# Tuning a nanobody against a DUF2922 family protein

The target is a DUF2922 family protein: MEKKTLQMVFTTQGGSTMTISVNDPKSNLTDNEVKSAMEELITLGVFTSSTGDPIAKKSAQIITQTTQELSLA

The starting nanobody, numbered sequentially along its chain, is: EVQLVESGGGVVQPGGSLRLSCVASRIRVRHSVNAWYRQTPGNQRDWLATINNRGKLTYADSVKGRFTVSRDNAKNTVYLQMNSLRPEDTALYYCRDALRLYWGQGTLVTVSS

In silico complex, binder last:
């Protein structure tokens, strides 16, 4: 069983970072789709943190977790 | 599969009102960033309104005071209330989950006499 999480890291106005973690992102995301989405979120101004709003993209990653159940009988 | 399904579009006279609905399946609208966009033929999609993960509302200047975005987490639905409609509001209206990067298929709004 696979689970995917998209992590998007932004630089904030105050010079720190903030991370937005998204479960169940769209399948087959491209680098360009993620770049555009991060720019959209900055432009929309929909998040803030203790050190201000996100102002720039810093990094992003997709974490894929695969679970294999083992037999213990 | 994840789907965003818009409804509520139709034909309305100038000055009229419509309420658009966006029902999500297999994802929750709670704690997401939900936005409405519109598109006319030959043009890019224009952003209209957003409700963020904490319920903050933001609007494009062109619709501020006329359109209201809202979210009903129990019904897993996002709404766009459109008042004082004008012919230039005629467009295909899209629901967007801006965190999970999903688009709906669109619902057509036509404003004409």
């Amino acid at each position: 069983m696979e689970k995917k999480t998209l992590q998007m890291v932004f630089t904030t106005q105050g010079g720190s970072t903030m991370t937005i973690s998204v479960n169940d992102p769209k399948s087959n995301l491209t680098d360009n789709e993620v770049k555009s989405a991060m720019e959209e979120l900055i432009t929309l101004g929909v998040f803030t943190s203790s050190t201000g709003d996100p102002i720039a993209k810093k990094s992003a990653q997709i974490i894929t977790q695969t679970t294999q159940e083992l037999s213990l009988a | 599969e994840v789907q965003l399904v818009e409804s509520g579009g139709g034909v309305v006279q100038p000055g009229g009102s419509l309420r658009l609905s966006c029902v999500a399946s297999r994802i929750r609208v709670r704690h997401s960033v939900n936005a409405w966009y519109r598109q006319t033929p030959g043009n890019q999609r224009d952003w209209l309104a957003t409700i963020n993960n904490r319920g903050k509302l933001t609007y494009a200047d062109s619709v501020k005071g006329r359109f209201t975005v809202s979210r009903d987490n129990a019904k897993n639905t996002v709404y766009l209330q459109m008042n004082s409609l004008r012919p230039e509001d005629t467009a295909l209206y899209y629901c967007r989950d801006a965190l999970r990067l999903y688009w709906g298929q669109g619902t057509l709004v036509t404003v004409s006499s």

All structures and binding effects described here come from prediction rather than measurement.

## Trial 1: V33Y

The binder's V33, in CDR1, rests against target loop residues V46 and F47. Would V33Y likely compromise the binder's hold?

Yes, the predicted hold weakens, so the starting design remains the best design so far. The variant has no reliable placement on the target, perhaps because tyrosine is too bulky for valine's space.

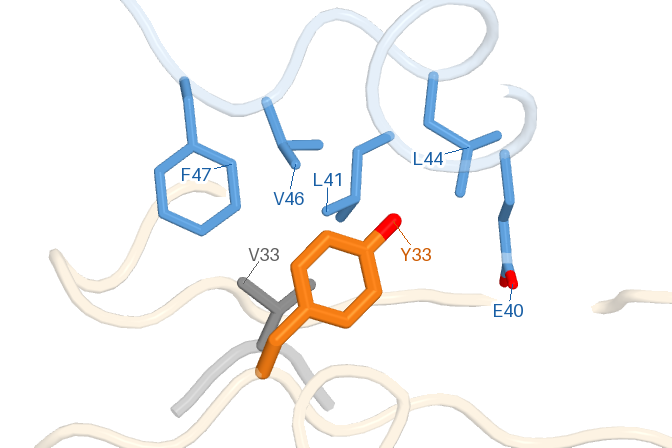
V33Y near target E40, L41, L44, V46 and F47, with the old side chain gray, the new one orange and target residues blue. In every panel, a dashed line is a polar contact in that particular model; the discussion ignores those that don't recur across predictions.

## Trial 2: Y102R

The binder's Y102, in CDR3, lies against target loop residues P25 and K26. Does Y102R do anything to predicted binding?

Yes, it weakens it, and the mutation is dropped. No dependable complex emerges. Arginine probably cannot reproduce tyrosine's fit, and its positive charge may be unwelcome beside the target's lysine.

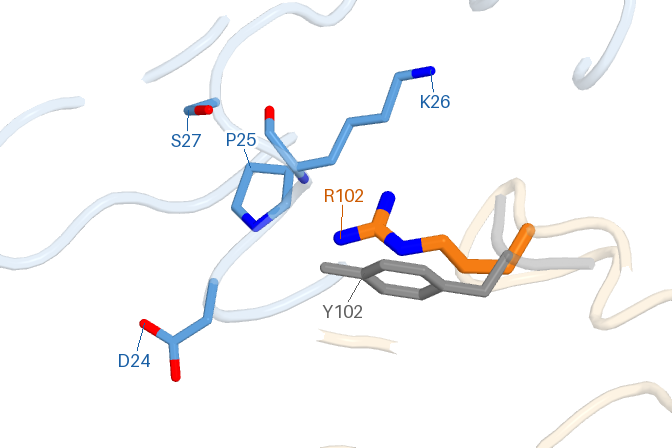
Y102R with target D24, P25, K26 and S27.

## Trial 3: L99D

In CDR3, the binder's L99 touches target V22, L41 and F47. True or false: with L99D, the binder is predicted to bind less well than the best design so far.

True, so leucine stays. The variant's position is uncertain. All these target neighbors are hydrophobic, and aspartate would presumably shed water without finding a partner for its charge.

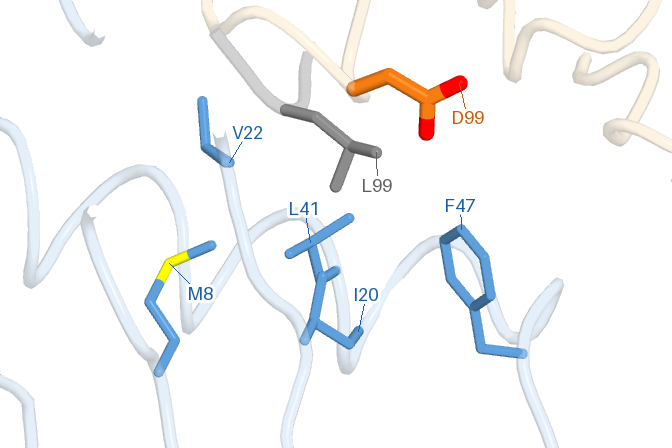
L99D with target M8, I20, V22, L41 and F47.

## Trial 4: Y102P

Does Y102P, replacing the binder tyrosine that meets target P25 and K26, make the nanobody stick better in the model?

No, predicted binding worsens, and tyrosine stays. The complex cannot be modelled convincingly. Proline lacks tyrosine's reach and restricts the backbone, which may distort CDR3.

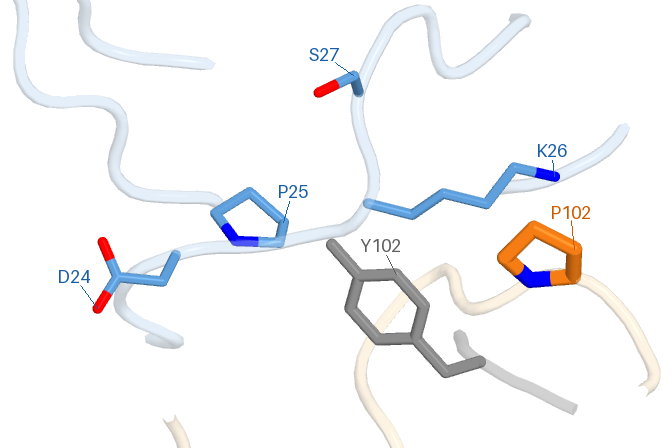
Y102P laid onto the earlier design's pose, with target D24, P25, K26 and S27.

## Trial 5: Y102Q

Y102Q puts a neutral, polar side chain where the binder's tyrosine contacts target P25 and K26. What does it do to the modelled interaction?

It loosens it and is discarded, with no trustworthy pose to inspect. Glutamine can form hydrogen bonds, so that ability alone seems insufficient to replace tyrosine.

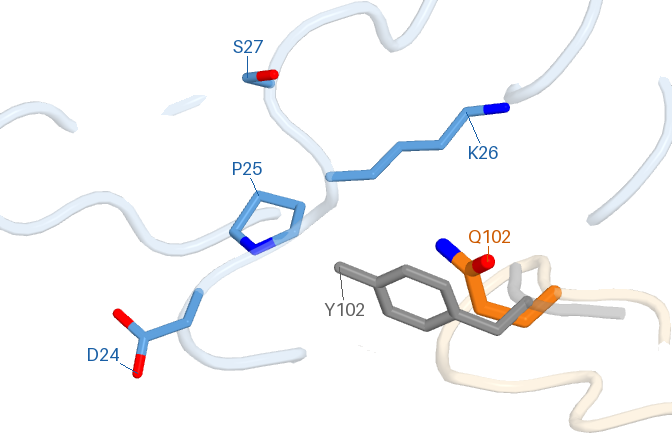
Y102Q with target D24, P25, K26 and S27.

## Trial 6: L99I

L99I moves the branch point of the binder side chain touching target V22, L41 and F47. How is binding expected to compare with the best design so far?

It likely improves, and L99I is carried forward. I99 keeps the same partners, while binder R96 gains packing against target E40 and binder L101 reaches target V34. Isoleucine preserves the hydrophobic character and may seat CDR3 more snugly.

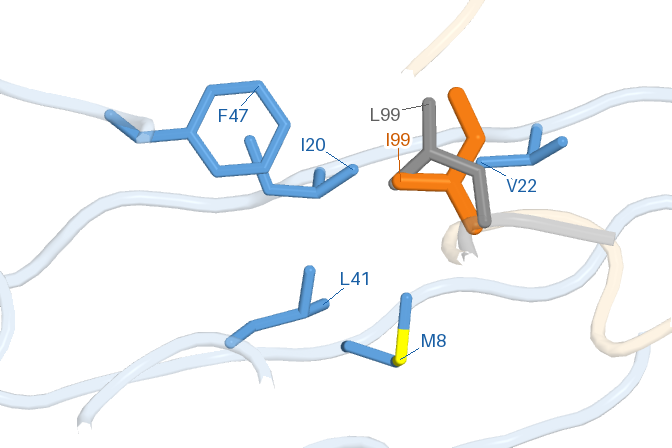
L99I with target M8, I20, V22, L41 and F47.

## Trial 7: V33Y

With I99 in place, the binder's V33 still sits against target V46 and F47. Would V33Y likely compromise the hold now?

Yes, the predicted hold is far weaker, and valine stays. Again the variant cannot be placed reliably, consistent with limited room beside this target loop.

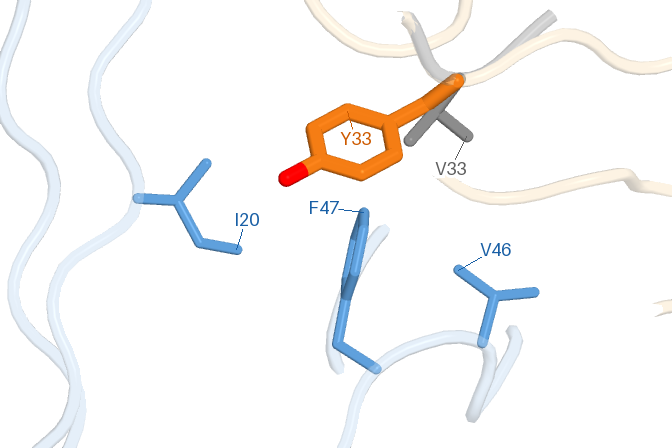
V33Y with target I20, V46 and F47.

## Trial 8: L101Q

The binder's L101, in CDR3, nestles against target L29 and the helix residues V34 and A37. Does L101Q affect predicted binding at all?

Yes, it weakens it greatly and is dropped. No credible bound arrangement appears. Glutamine is similar in size to leucine, so the likely problem is a polar amide among nonpolar neighbors.

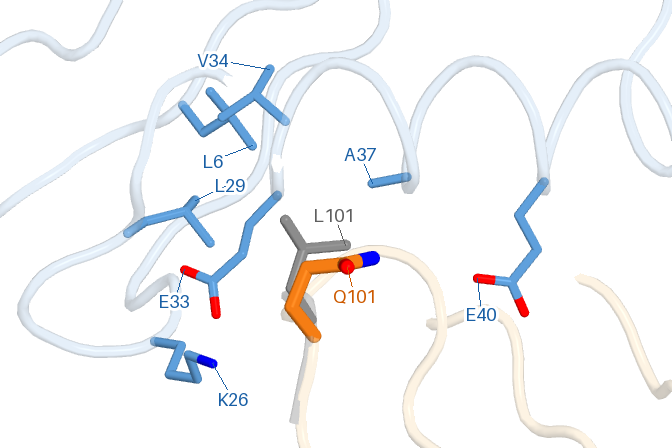
L101Q with target L6, K26, L29, E33, V34, A37 and E40.

## Trial 9: A98D

The binder's A98, in CDR3, only grazes target helix residues E40 and L41. True or false: with A98D, predicted binding falls below that of the best design so far.

True, by a wide margin, so alanine stays. The bound position becomes uncertain. Aspartate would plausibly repel the target's E40 and make a poor partner for its hydrophobic L41.

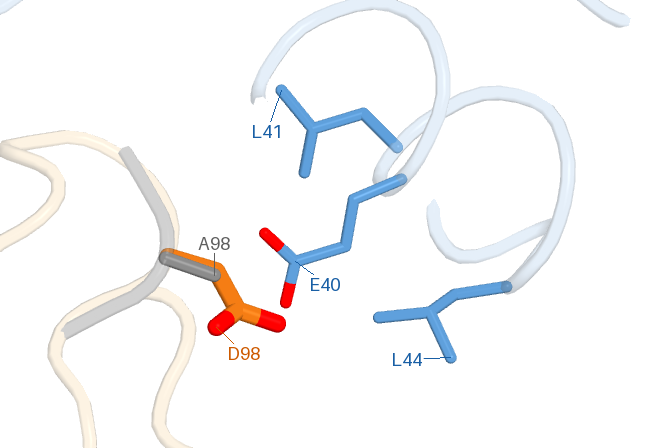
A98D laid onto the earlier design's pose, with target E40, L41 and L44.

## Trial 10: I27T

In CDR1, the binder's I27 just brushes target D24. Is I27T expected to make the binder stick better?

No, predicted binding is much worse, and the mutation is discarded. The model yields no dependable complex, and so faint an original contact does not explain the loss.

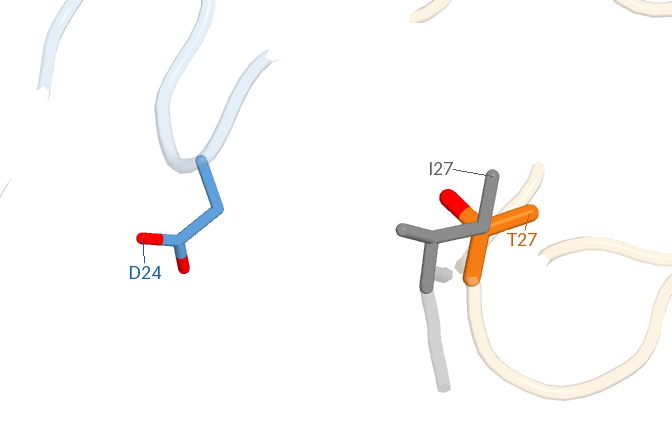
I27T with target D24.

## Trial 11: S32T

The binder's S32, also in CDR1, makes no consistent contact with the target. What does S32T, which adds a methyl group, do to the predicted interaction?

It loosens it sharply, leaving no reliable placement, so serine stays. Contacts offer no explanation, although an effect on the shape of CDR1 is possible.

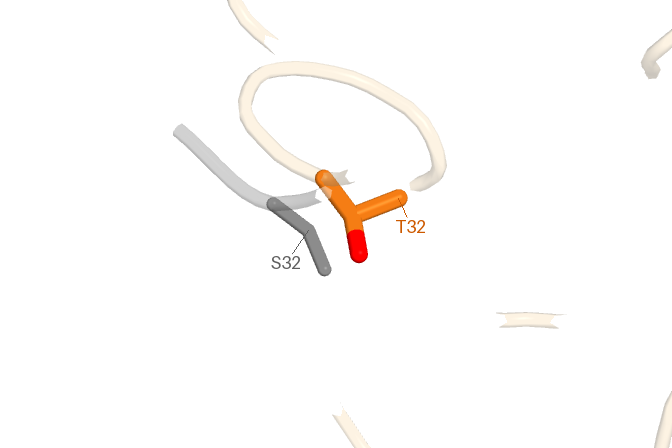
S32T, with no target residue close enough to be drawn.

## Trial 12: L101F/Y102F

The binder's L101 touches target L29, V34 and A37, while its Y102 lies against target P25 and K26 and hydrogen-bonds to their backbone. What is the expected outcome of L101F/Y102F relative to the best design so far?

Binding is likely severely impaired, and neither mutation is kept. The variant has no convincing pose. The added bulk at 101, the lost hydroxyl at 102 or both could be responsible, and this trial cannot separate them.

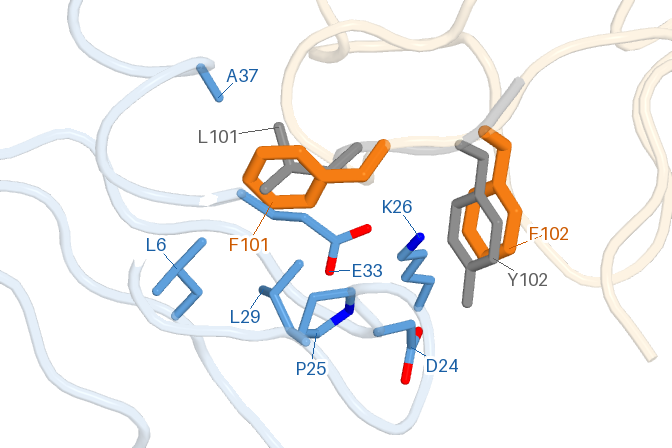
L101F/Y102F with target L6, D24, P25, K26, L29, E33 and A37.

## Trial 13: N53H/A98M

The binder's N53, in CDR2, contacts target F47, and its A98 lightly touches target E40 and L41. Would N53H/A98M likely compromise the hold?

Unlikely; the predicted hold tightens greatly, and both mutations are carried forward. H53 keeps the contact with target F47, and M98 now presses against target E40 and L41. Binder Y37 gains packing with target E40, while binder K56 hydrogen-bonds to the backbone of target G45 and touches target T48. Meanwhile, binder R96 loses its packing with target E40, and binder I99 leaves target L41 and F47.

Methionine's long, uncharged side chain may fill space that alanine leaves open, but this trial alone cannot credit either mutation.

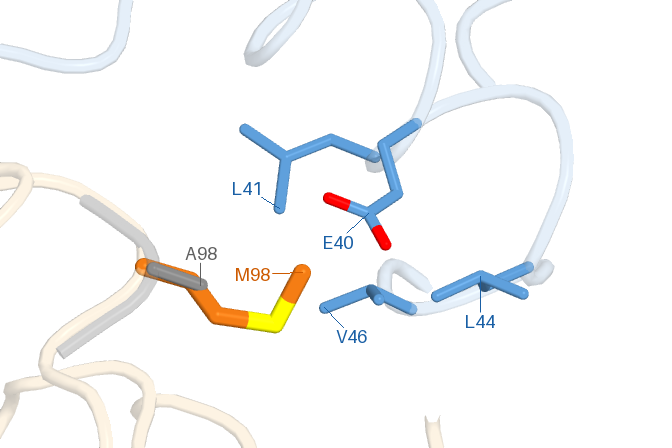
A98M with target E40, L41, L44 and V46.

## Trial 14: L101F

L101F alone enlarges the binder residue facing target L29, V34 and A37. Does it do anything to predicted binding?

Yes, it strengthens it and joins the best design so far. F101 retains those partners and adds target L6 and K26. Binder Y102 gains a hydrogen bond to the backbone of target K26, while binder V33 and Y37 lose packing with target V46 and E40, respectively.

The larger ring probably fills this hydrophobic site better. That casts suspicion on Y102F in trial 12, although that design also lacked H53 and M98.

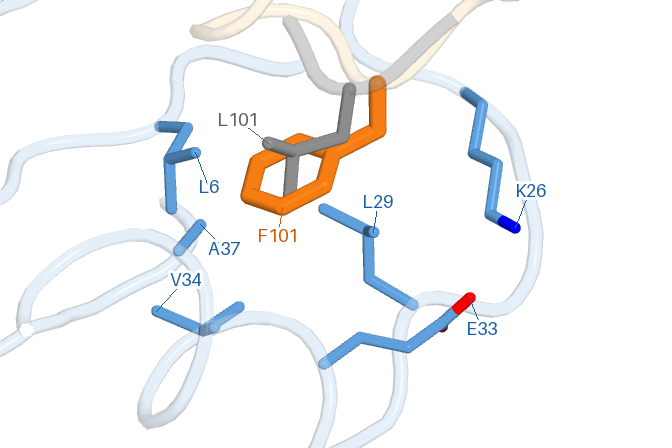
L101F with target L6, K26, L29, E33, V34 and A37.

## Trial 15: Y102T

The binder's Y102 now hydrogen-bonds to the backbone of target D24, P25 and K26 and lies against the latter two. True or false: with Y102T, the binder is predicted to bind less well than the best design so far.

True, far less well, so tyrosine stays. T102 makes no lasting target contact. Binder R100 also loses its packing with target D24 and P25 and its backbone hydrogen bond with target K26. Binder F101 gains a backbone hydrogen bond to target K26 and touches target E33, evidently without compensating. Threonine has a hydroxyl but is probably too short to secure this loop.

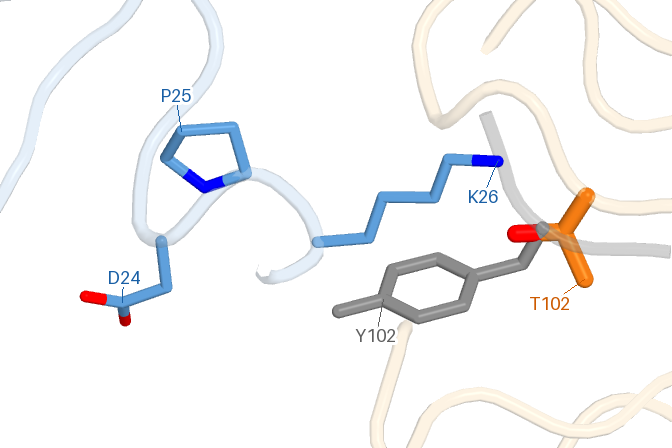
Y102T with target D24, P25 and K26.

## Trial 16: H53N

The binder's H53 rests against target F47. Does restoring asparagine with H53N improve predicted binding?

No, it stays roughly where it was, and H53 is retained. N53 only skims target I20 and F47. Histidine therefore seems dispensable here, suggesting that A98M supplied most of the gain in trial 13.

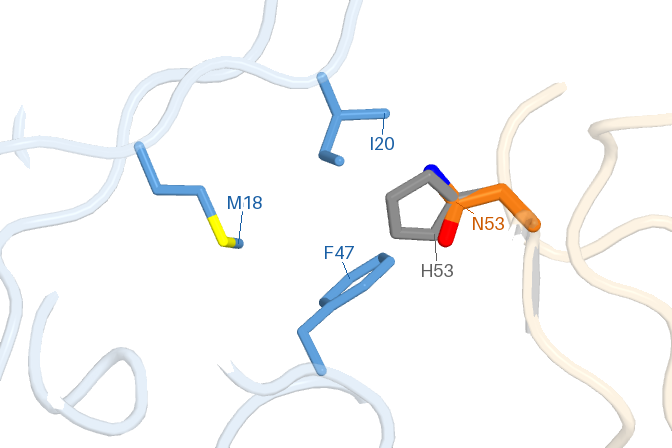
H53N with target M18, I20 and F47.

## What this target wants from a binder

The best design overall carries N53H/A98M/L99I/L101F and is predicted to bind far better than the start, with a confidently modelled interface.

Its sequence is: EVQLVESGGGVVQPGGSLRLSCVASRIRVRHSVNAWYRQTPGNQRDWLATINHRGKLTYADSVKGRFTVSRDNAKNTVYLQMNSLRPEDTALYYCRDMIRFYWGQGTLVTVSS

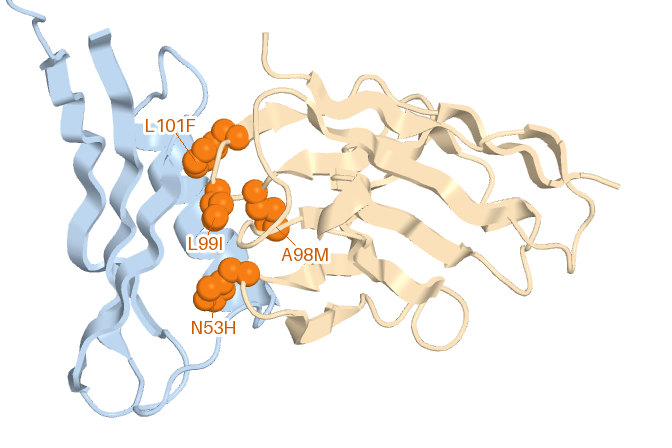
The whole final complex, with the target pale blue, the binder pale orange and side chains that differ from the start as orange spheres.

The predictions favor a CDR3 with well-fitted hydrophobic side chains: methionine at 98 against target E40 and L41, isoleucine at 99 against target strand residues M8, I20 and V22, and phenylalanine at 101 among target L6, K26, L29, V34 and A37. They also favor tyrosine at 102, whose ring and hydroxyl seem to suit the target's D24–K26 loop. Binder R100 engages the same stretch.

Around this core, binder R96 forms a salt bridge and Y37 a hydrogen bond with target E40, and binder W47 covers target L44. Binder T50, N52 and K56 meet the target's G45–T48 loop. These positions, like R100, are untested by mutation. Beside target F47, compact valine is preferred to tyrosine at binder position 33, while 53 accepts histidine or asparagine.

The predictions argue against aspartate at binder positions 98 and 99, glutamine at 101 and replacing Y102. They also favor keeping the binder's I27 and S32, where threonine costs much predicted binding even though the original residues have little or no target contact.